# Recognizing a loop-rich surface of colicin E3 with an antibody Fv

The starting design is an antibody Fv modelled against colicin E3, a bacterial toxin. Its heavy and light chains are called HC and LC, and each is numbered sequentially rather than by an antibody convention. All structures and binding outcomes described here are predictions, with no affinity measurement behind them.

Target sequence: MTYIPPPATLAAFPRAVPAKRKTRVSGGGLLKRWKDDEFIYEWDTLHGKVEKYSKKGKHLGEFDPDTGKQTKQADSSRSIEP

Starting design: VH: QVQLVQSGAEVKKPGSSVKVSCKASGGTFSDYIISWVRQAPGQGLEWMGWIFPGDSDTNYAQKFQGRVIITADESSNTAYMELNSLKSEDTAVYYCAKHPYDDDDDDTSSTHRALEIWGQGTMVTVSS VL: DIVLTQTPLSLPVSLGDQASISCRSSQSSLNELLRKDLHWYLQKPGQSPKLLIYKISNRESGVPDRFSGSGSGTDFTLKISRVEAEDLGVYFCSQMVGAGFHTFGAGTKLELK

Predicted complex (target, then binder):
Amino acid sequence: MTYIPPPATLAAFPRAVPAKRKTRVSGGGLLKRWKDDEFIYEWDTLHGKVEKYSKKGKHLGEFDPDTGKQTKQADSSRSIEP
Amino acid sequence: QVQLVQSGAEVKKPGSSVKVSCKASGGTFSDYIISWVRQAPGQGLEWMGWIFPGDSDTNYAQKFQGRVIITADESSNTAYMELNSLKSEDTAVYYCAKHPYDDDDDDTSSTHRALEIWGQGTMVTVSS
Amino acid sequence: DIVLTQTPLSLPVSLGDQASISCRSSQSSLNELLRKDLHWYLQKPGQSPKLLIYKISNRESGVPDRFSGSGSGTDFTLKISRVEAEDLGVYFCSQMVGAGFHTFGAGTKLELK
């Protein structure tokens, strides 16, 4: 299991719509991104989950895109460009 | 000051297809979300689908799934809506419209999903 | 299947009147955050729709302050404090129903008596 492609939409996060990608991956390219009015979401191609960030780019955890269940805790060392 | 300019009116026969263009000027086209909305004569507005040109992601209203194809060409800043298997009920004005630019500011107005800029509309008449 | 019900469908007025247009969302279909993505458009005769109010009560740039939006839950209202000739046309409410999908009310025609 080396690559899980992103969905077009996030069922558990119905206000999220596609947004300009900014986060680089090793090997090139940029991660799929969505935003709503509160959060930024980026695709985790390894686990098929969504990483959730504050509007300031601080990591808030990993979540299942279909159920919204949190699958990993927030990691204060992780941030993205908002 | 974004502008959306659509292709001209078309007359089509039942069973054929139509492809309407929507050329954008201003802003960064790959960052737009472009929706297509139609309006039958004397009727209300009906949302059809959207495209995010940056990723070519699309989403279609259930009613149009299988008949509508929305595409974009970044080199020409143009979105397209193709509707297949036309029926007389498809006679309408077809609009493209832009959602807010979704980049880098904390302004709550930048996160709303209203259709802020509309094209002039393209009349498609389906008659035998 | 979210339905927006606008009332009245036709609203005859005299210039200078106050006008009030209602939009009611079907009660069971949206979470609270999606309900707040309720917007108002004006379509003047022969023109494309134009955004007036976004997210219940925020006026789009260039929209006069005689337009105001309000509401909560499933009931929303657009008010025009003093109708002017350029305000005549059809008003639509719309609501986001997830993932960039929108639904529209049937419209309210604001017209002279």

The Fv sits mainly on the target loop running from Pro14 to Lys22. HC Ile33, Trp50 and Phe52 cover its nonpolar middle, formed by Val17, Pro18 and Ala19. Nearby, HC Asp55, Asp57 and Asp104 form salt bridges with basic side chains of the target. The light chain surrounds target Arg15 with Leu33, Leu34, Asp37 and Met96, while HC Thr111 and LC Lys55 reach the target's own Asp37.

## Round 1: LC Leu34

Threonine in place of LC Leu34 leaves predicted affinity about the same. The leucine, in CDR-L1, rests against target Pro14 and Arg15, whereas the shorter threonine only grazes them. The leucine's bulk therefore seems to contribute little. The starting design remains the best design so far.

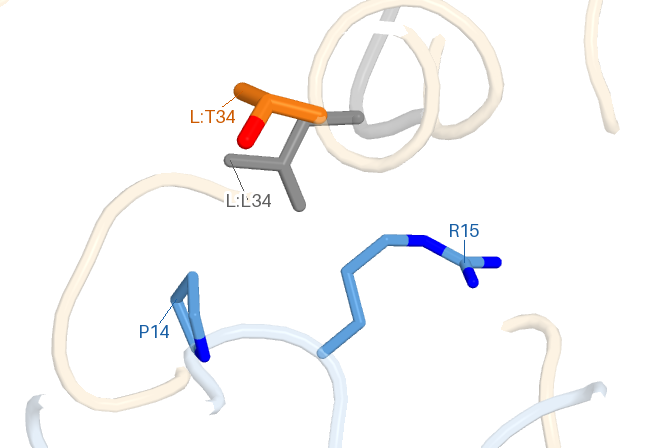
Threonine in place of LC Leu34 near target Pro14 and Arg15, with the old side chain gray, the new one orange and target residues blue. In every panel, a dashed line is a polar contact in that particular model; the text counts only contacts that most of the models share.

## Round 2: LC Gly100

Arginine in place of LC Gly100 is computed to be unfavorable. This CDR-L3 glycine makes only glancing contact with target Val17, and the variant cannot be placed reliably on the target. A long cation may fit poorly beside the valine, or the loop may need glycine's flexibility. The glycine stays.

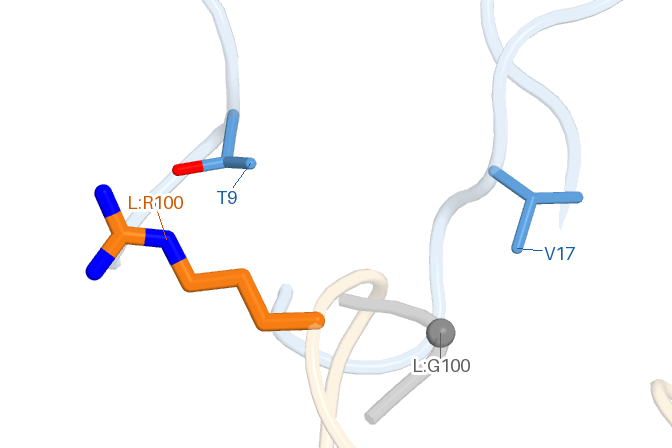
Arginine in place of LC Gly100, with target Thr9 and Val17.

## Round 3: HC Thr111 and LC Ala99

With proline in place of HC Thr111 and valine in place of LC Ala99, the design ranks worse. The threonine, in CDR-H3, lies against target Asp37. The alanine, in CDR-L3, touches target Thr9 and shares a backbone hydrogen bond with target Pro14.

The variant's position is too uncertain to reveal new contacts. Proline restricts the backbone and valine adds a branch close to it, so either could disturb its loop. Neither is kept.

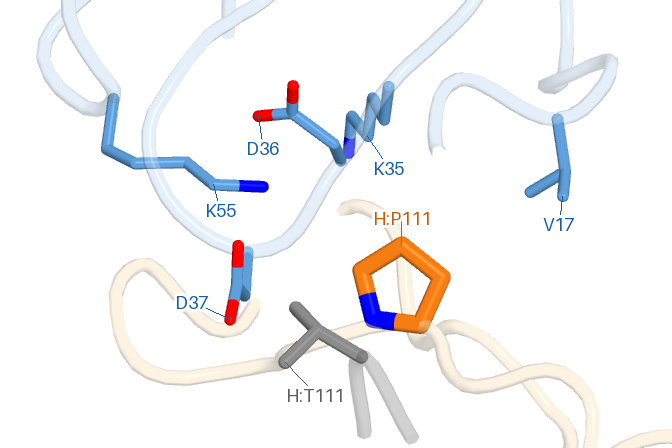
Proline in place of HC Thr111, with target Val17, Lys35, Asp36, Asp37 and Lys55.

## Round 4: HC Asp31 and Asp55

Glutamine in place of HC Asp31, together with glutamate in place of HC Asp55, is predicted to diminish binding. Asp31 in CDR-H1 contacts target Lys20, and Asp55 in CDR-H2 forms salt bridges with target Arg21 and Lys32.

One replacement removes a negative charge near a lysine, and the other puts a charge on a longer arm. Either might weaken the match to this basic patch, but no dependable model of the complex emerges to tell. Both aspartates stay.

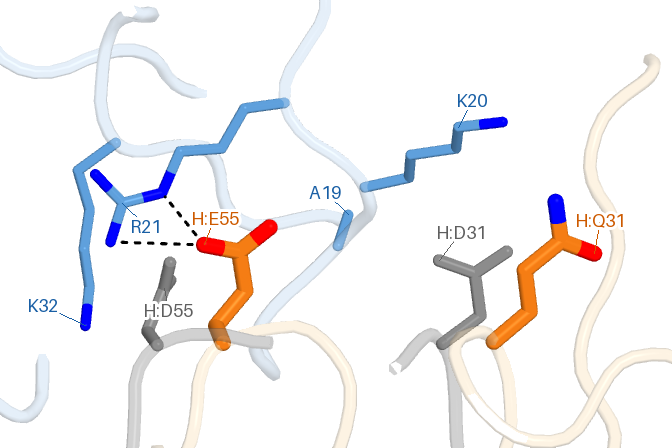
Glutamine in place of HC Asp31 and glutamate in place of HC Asp55, with target Ala19, Lys20, Arg21 and Lys32.

## Round 5: HC Phe52

Predicted affinity is lower with aspartate in place of HC Phe52. The CDR-H2 ring covers target Pro18 and Ala19, and without it the binding arrangement becomes uncertain. Although lysines are close by, the immediate partners are nonpolar and probably offer a carboxylate nothing to repay the loss of its surrounding water. The replacement is dropped.

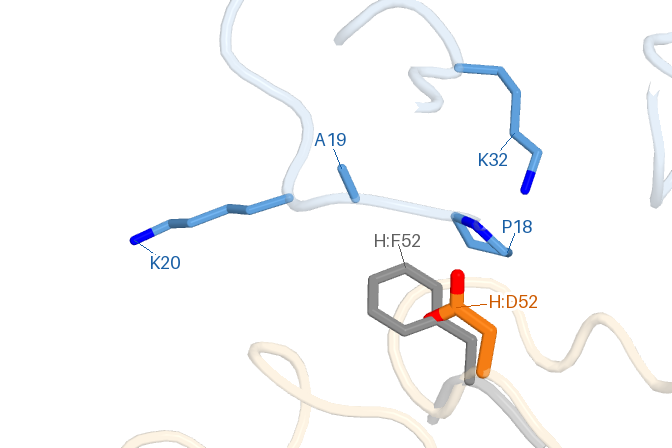
Aspartate in place of HC Phe52, laid onto the earlier design's pose, with target Pro18, Ala19, Lys20 and Lys32.

## Round 6: HC Trp50

Aspartate in place of HC Trp50 ranks worse. The tryptophan, also in CDR-H2, lies against target Pro18, and the variant has no well-defined placement. Aromatic faces pair well with proline rings, so the likely cost is the exchange of that broad surface for a small charged group. Tryptophan is retained.

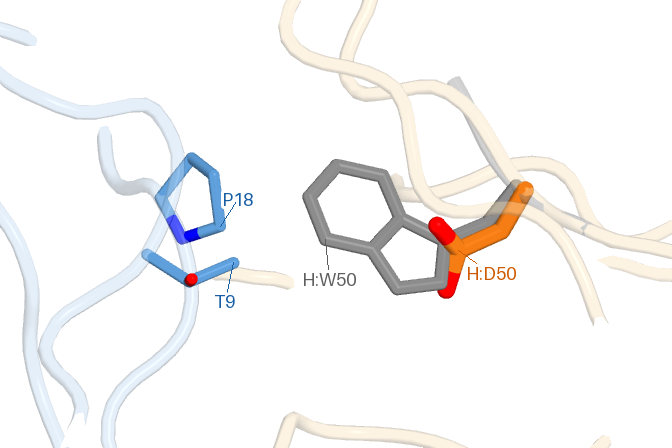
Aspartate in place of HC Trp50, laid onto the earlier design's pose, with target Thr9 and Pro18.

## Round 7: HC Phe52 and LC Leu33

Serine in place of HC Phe52 and phenylalanine in place of LC Leu33 are together computed to be unfavorable. The original residues contact target Pro18 and Ala19 and target Arg15, respectively, while the new contacts cannot be established. Losing the ring at HC position 52 may be enough, as round 5 suggests, though crowding in CDR-L1 could contribute. The starting design still stands.

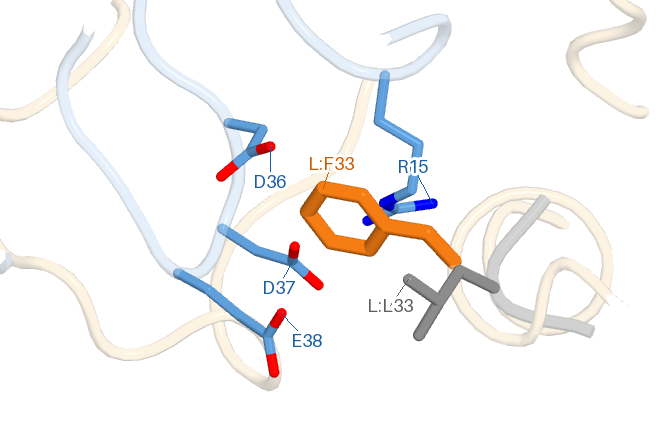
Phenylalanine in place of LC Leu33, laid onto the earlier design's pose, with target Arg15, Asp36, Asp37 and Glu38.

## Round 8: HC Asp106

Glycine in place of HC Asp106 ranks about level with the best design so far. The CDR-H3 aspartate only brushes target Lys55 and Lys56, and glycine makes no consistent contact. HC Arg113 also loses its hydrogen bond to the backbone of target Lys35. Neither interaction appears decisive in this design, and the replacement is not adopted.

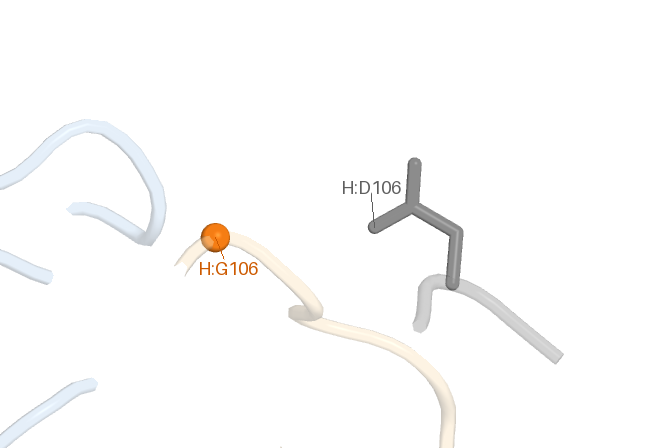
Glycine in place of HC Asp106, with the old binder laid onto the new pose and no target residue near enough to draw.

## Round 9: HC Thr111 and LC Gly98

Phenylalanine in place of HC Thr111, with serine in place of LC Gly98, is predicted to boost binding. Where the threonine meets only target Asp37, the ring spreads over Asp36 as well. The serine in CDR-L3, like the glycine, just skims target Pro14.

Elsewhere, HC Phe52 gains contact with target Lys20, LC Lys55 is no longer close to the like charge of target Arg15, and the HC Arg113 hydrogen bond to target Lys35 is lost. The ring's wider coverage is a plausible cause of the gain, but the pair does not isolate it. Both replacements are carried forward.

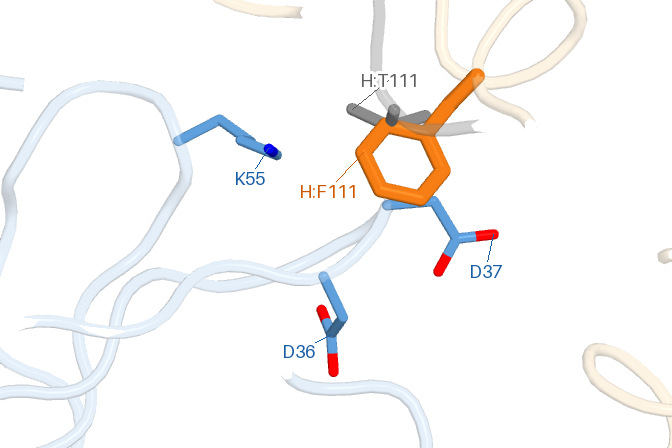
Phenylalanine in place of HC Thr111, with target Asp36, Asp37 and Lys55.

## Round 10: LC Leu34 and Met96

Predicted affinity is higher with alanine in place of LC Leu34 and phenylalanine in place of LC Met96. Alanine gives up target Pro14 but still touches Arg15. The CDR-L3 phenylalanine keeps methionine's contact with Arg15 and adds a hydrogen bond to it through the backbone.

LC Leu33 now meets target Asp37 and LC Ser98 settles against Pro14, while HC Phe52 leaves target Lys20 and LC Ala99 leaves Thr9. A smaller residue on one side and a ring on the other may seat the arginine better, although their separate shares are unknown. This becomes the best design so far.

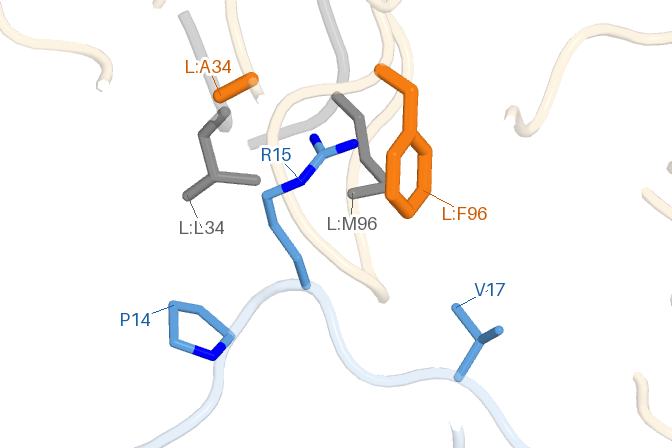
Alanine in place of LC Leu34 and phenylalanine in place of LC Met96, with target Pro14, Arg15 and Val17.

## Round 11: HC Asp31 and LC Ala34

The design ranks worse with lysine in place of HC Asp31 and glutamine in place of LC Ala34. Glutamine preserves the contact with target Arg15, and HC Asp55 gains close contact with target Arg21. The lysine, however, finds no lasting partner where aspartate touches target Lys20. Repulsion between the lysines is a reasonable suspicion, but glutamine cannot be cleared. Neither is kept.

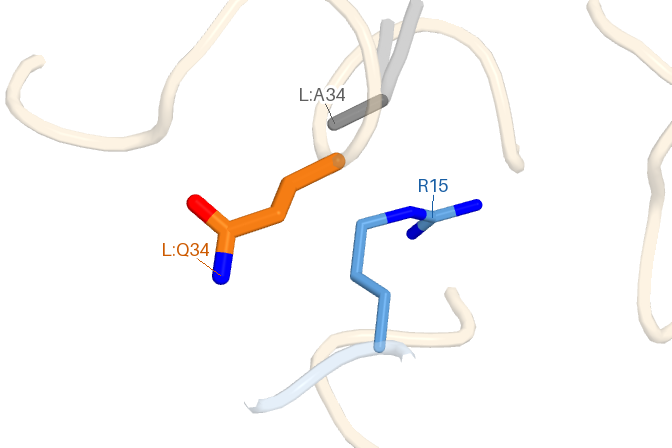
Glutamine in place of LC Ala34, with target Arg15.

## Round 12: HC Phe111

Histidine in place of HC Phe111 is computed to be unfavorable. The smaller, more polar ring does not hold the contacts with target Asp36 and Asp37. HC Thr108 and LC Leu33 also let go of target Asp37, although LC Ala99 regains Thr9.

This single replacement supports a role for phenylalanine in round 9. Even beside acidic residues, a broad nonpolar face seems more useful than a potential hydrogen-bond donor. Phenylalanine stays.

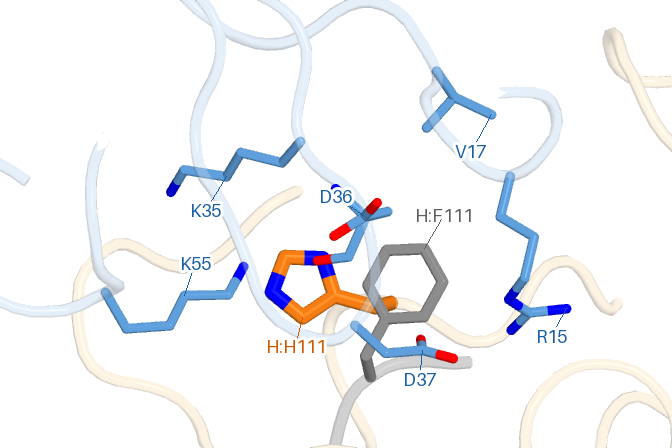
Histidine in place of HC Phe111, with target Arg15, Val17, Lys35, Asp36, Asp37 and Lys55.

## Round 13: HC Asp57

With threonine in place of HC Asp57, predicted affinity is much higher. The CDR-H2 aspartate touches target Ala8 and forms a salt bridge with Lys32. Threonine keeps the Ala8 contact, hydrogen-bonds to Lys32 and also reaches Pro18. HC Tyr101 gains contact with target Lys20, while HC Asp55 loses its salt bridge to Arg21.

The position borders both polar and nonpolar surface, which probably explains the result. Threonine offers a hydroxyl for the lysine and a methyl for the nonpolar neighbors, and it costs less to bury than a carboxylate. The variant becomes the best design so far.

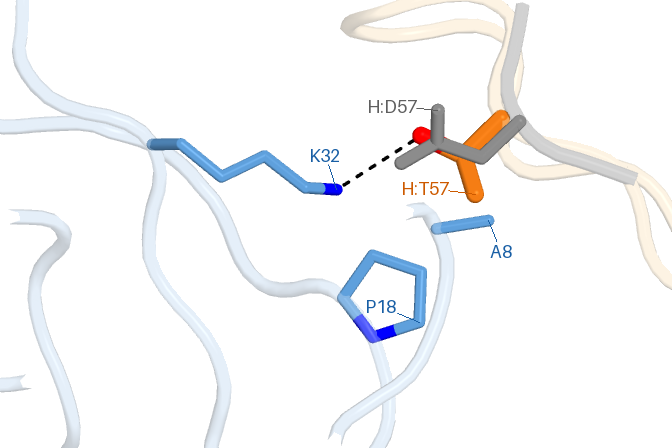
Threonine in place of HC Asp57, with target Ala8, Pro18 and Lys32.

## Round 14: LC Asn31 and Asp37

Aspartate in place of LC Asn31, combined with tyrosine in place of LC Asp37, ranks far worse. In CDR-L1, LC Asp37 forms a salt bridge with target Arg15 but lies near the like charge of target Asp37. Tyrosine hydrogen-bonds to that target aspartate, and LC Asp31 takes up a salt bridge with Arg15, where asparagine has no regular contact.

The exchange looks balanced, yet HC Tyr101, HC Phe111 and LC Leu33 lose their contacts with target Lys20, Val17 and Asp37, respectively. The relocated charge appears not to support the same fit, and both replacements are discarded.

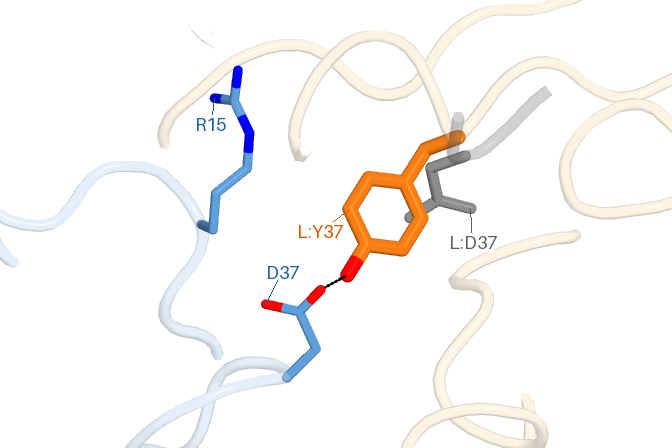
Tyrosine in place of LC Asp37, with target Arg15 and Asp37.

## Round 15: LC Asp37

Tyrosine in place of LC Asp37, on its own, is predicted to diminish binding greatly. It lies against target Arg15 and hydrogen-bonds to target Asp37, and LC Ala99 regains target Thr9. However, the salt bridge to Arg15 disappears, along with the backbone hydrogen bond from LC Phe96.

Tyrosine alone is thus enough to produce a large loss like that of round 14. A compact acid at this position seems worth more than relief from the neighboring like charge, so aspartate stays.

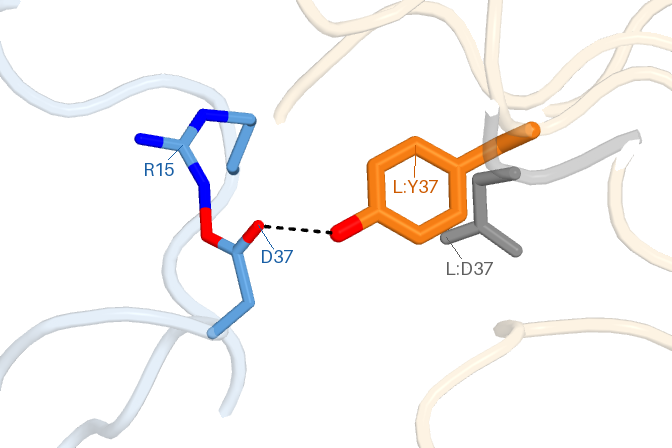
Tyrosine in place of LC Asp37 as a single replacement, with target Arg15 and Asp37.

## Round 16: HC Phe52 and LC His102

Tyrosine in place of HC Phe52 and threonine in place of LC His102 make no appreciable difference to predicted affinity. Tyrosine covers target Pro18 and Ala19 as phenylalanine does, and neither residue at position 102 in CDR-L3 engages the target consistently. Set beside the aspartate and serine variants, this suggests that the aromatic ring is what matters at HC position 52. The pair is not adopted.

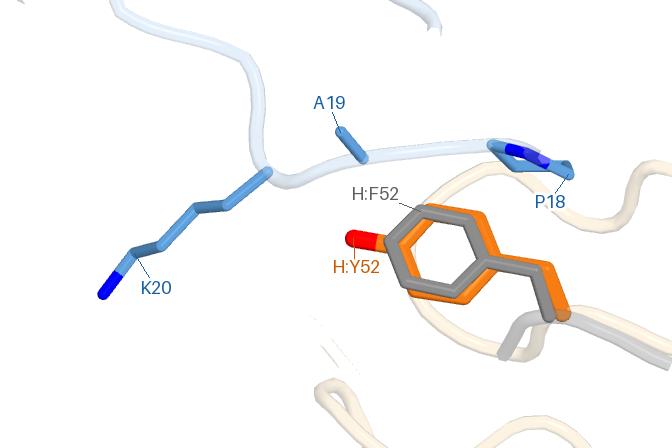
Tyrosine in place of HC Phe52, with target Pro18, Ala19 and Lys20.

## The resulting design

The best design overall comes from round 13. It carries HC Thr57 and Phe111 and LC Ala34, Phe96 and Ser98. It ranks far better than the start, and its interface is predicted with confidence.

Final design: VH: QVQLVQSGAEVKKPGSSVKVSCKASGGTFSDYIISWVRQAPGQGLEWMGWIFPGDSTTNYAQKFQGRVIITADESSNTAYMELNSLKSEDTAVYYCAKHPYDDDDDDTSSFHRALEIWGQGTMVTVSS VL: DIVLTQTPLSLPVSLGDQASISCRSSQSSLNELARKDLHWYLQKPGQSPKLLIYKISNRESGVPDRFSGSGSGTDFTLKISRVEAEDLGVYFCSQFVSAGFHTFGAGTKLELK

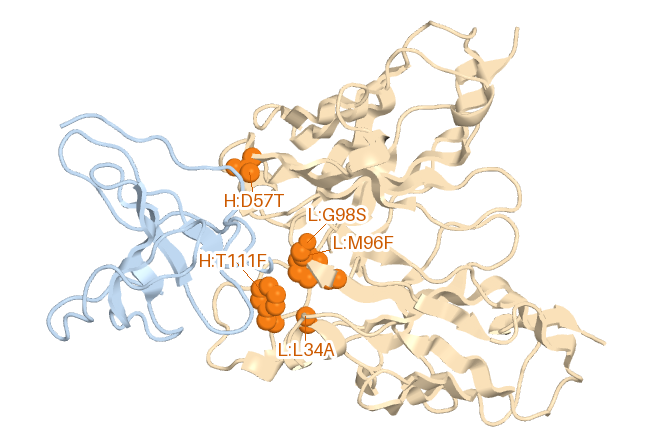
The whole final complex, with the target pale blue, the binder pale orange and side chains that differ from the start as orange spheres.

## What this target wants from a binder

The predictions favor aromatic cover for target Pro18 and Ala19, supplied by HC Trp50 and by phenylalanine or tyrosine at HC position 52. At the edge of that patch, they strongly prefer threonine to aspartate at HC position 57, while HC Asp55 keeps a salt bridge with target Lys32. At HC position 111 they favor phenylalanine, which spans target Val17, Asp36 and Asp37.

Around target Arg15, the favored arrangement is a salt bridge from LC Asp37, with LC Phe96 and a small LC Ala34, the latter two tested only as a pair. LC Ser98 and the backbone of LC Ala99 meet the adjoining target Pro14.

The predictions argue against aspartate in place of the CDR-H2 aromatics, histidine at HC position 111, arginine at LC position 100 and especially tyrosine at LC position 37, even with an acid added nearby. More tentatively, they favor keeping the aspartate at HC position 31, which is only ever replaced alongside another residue.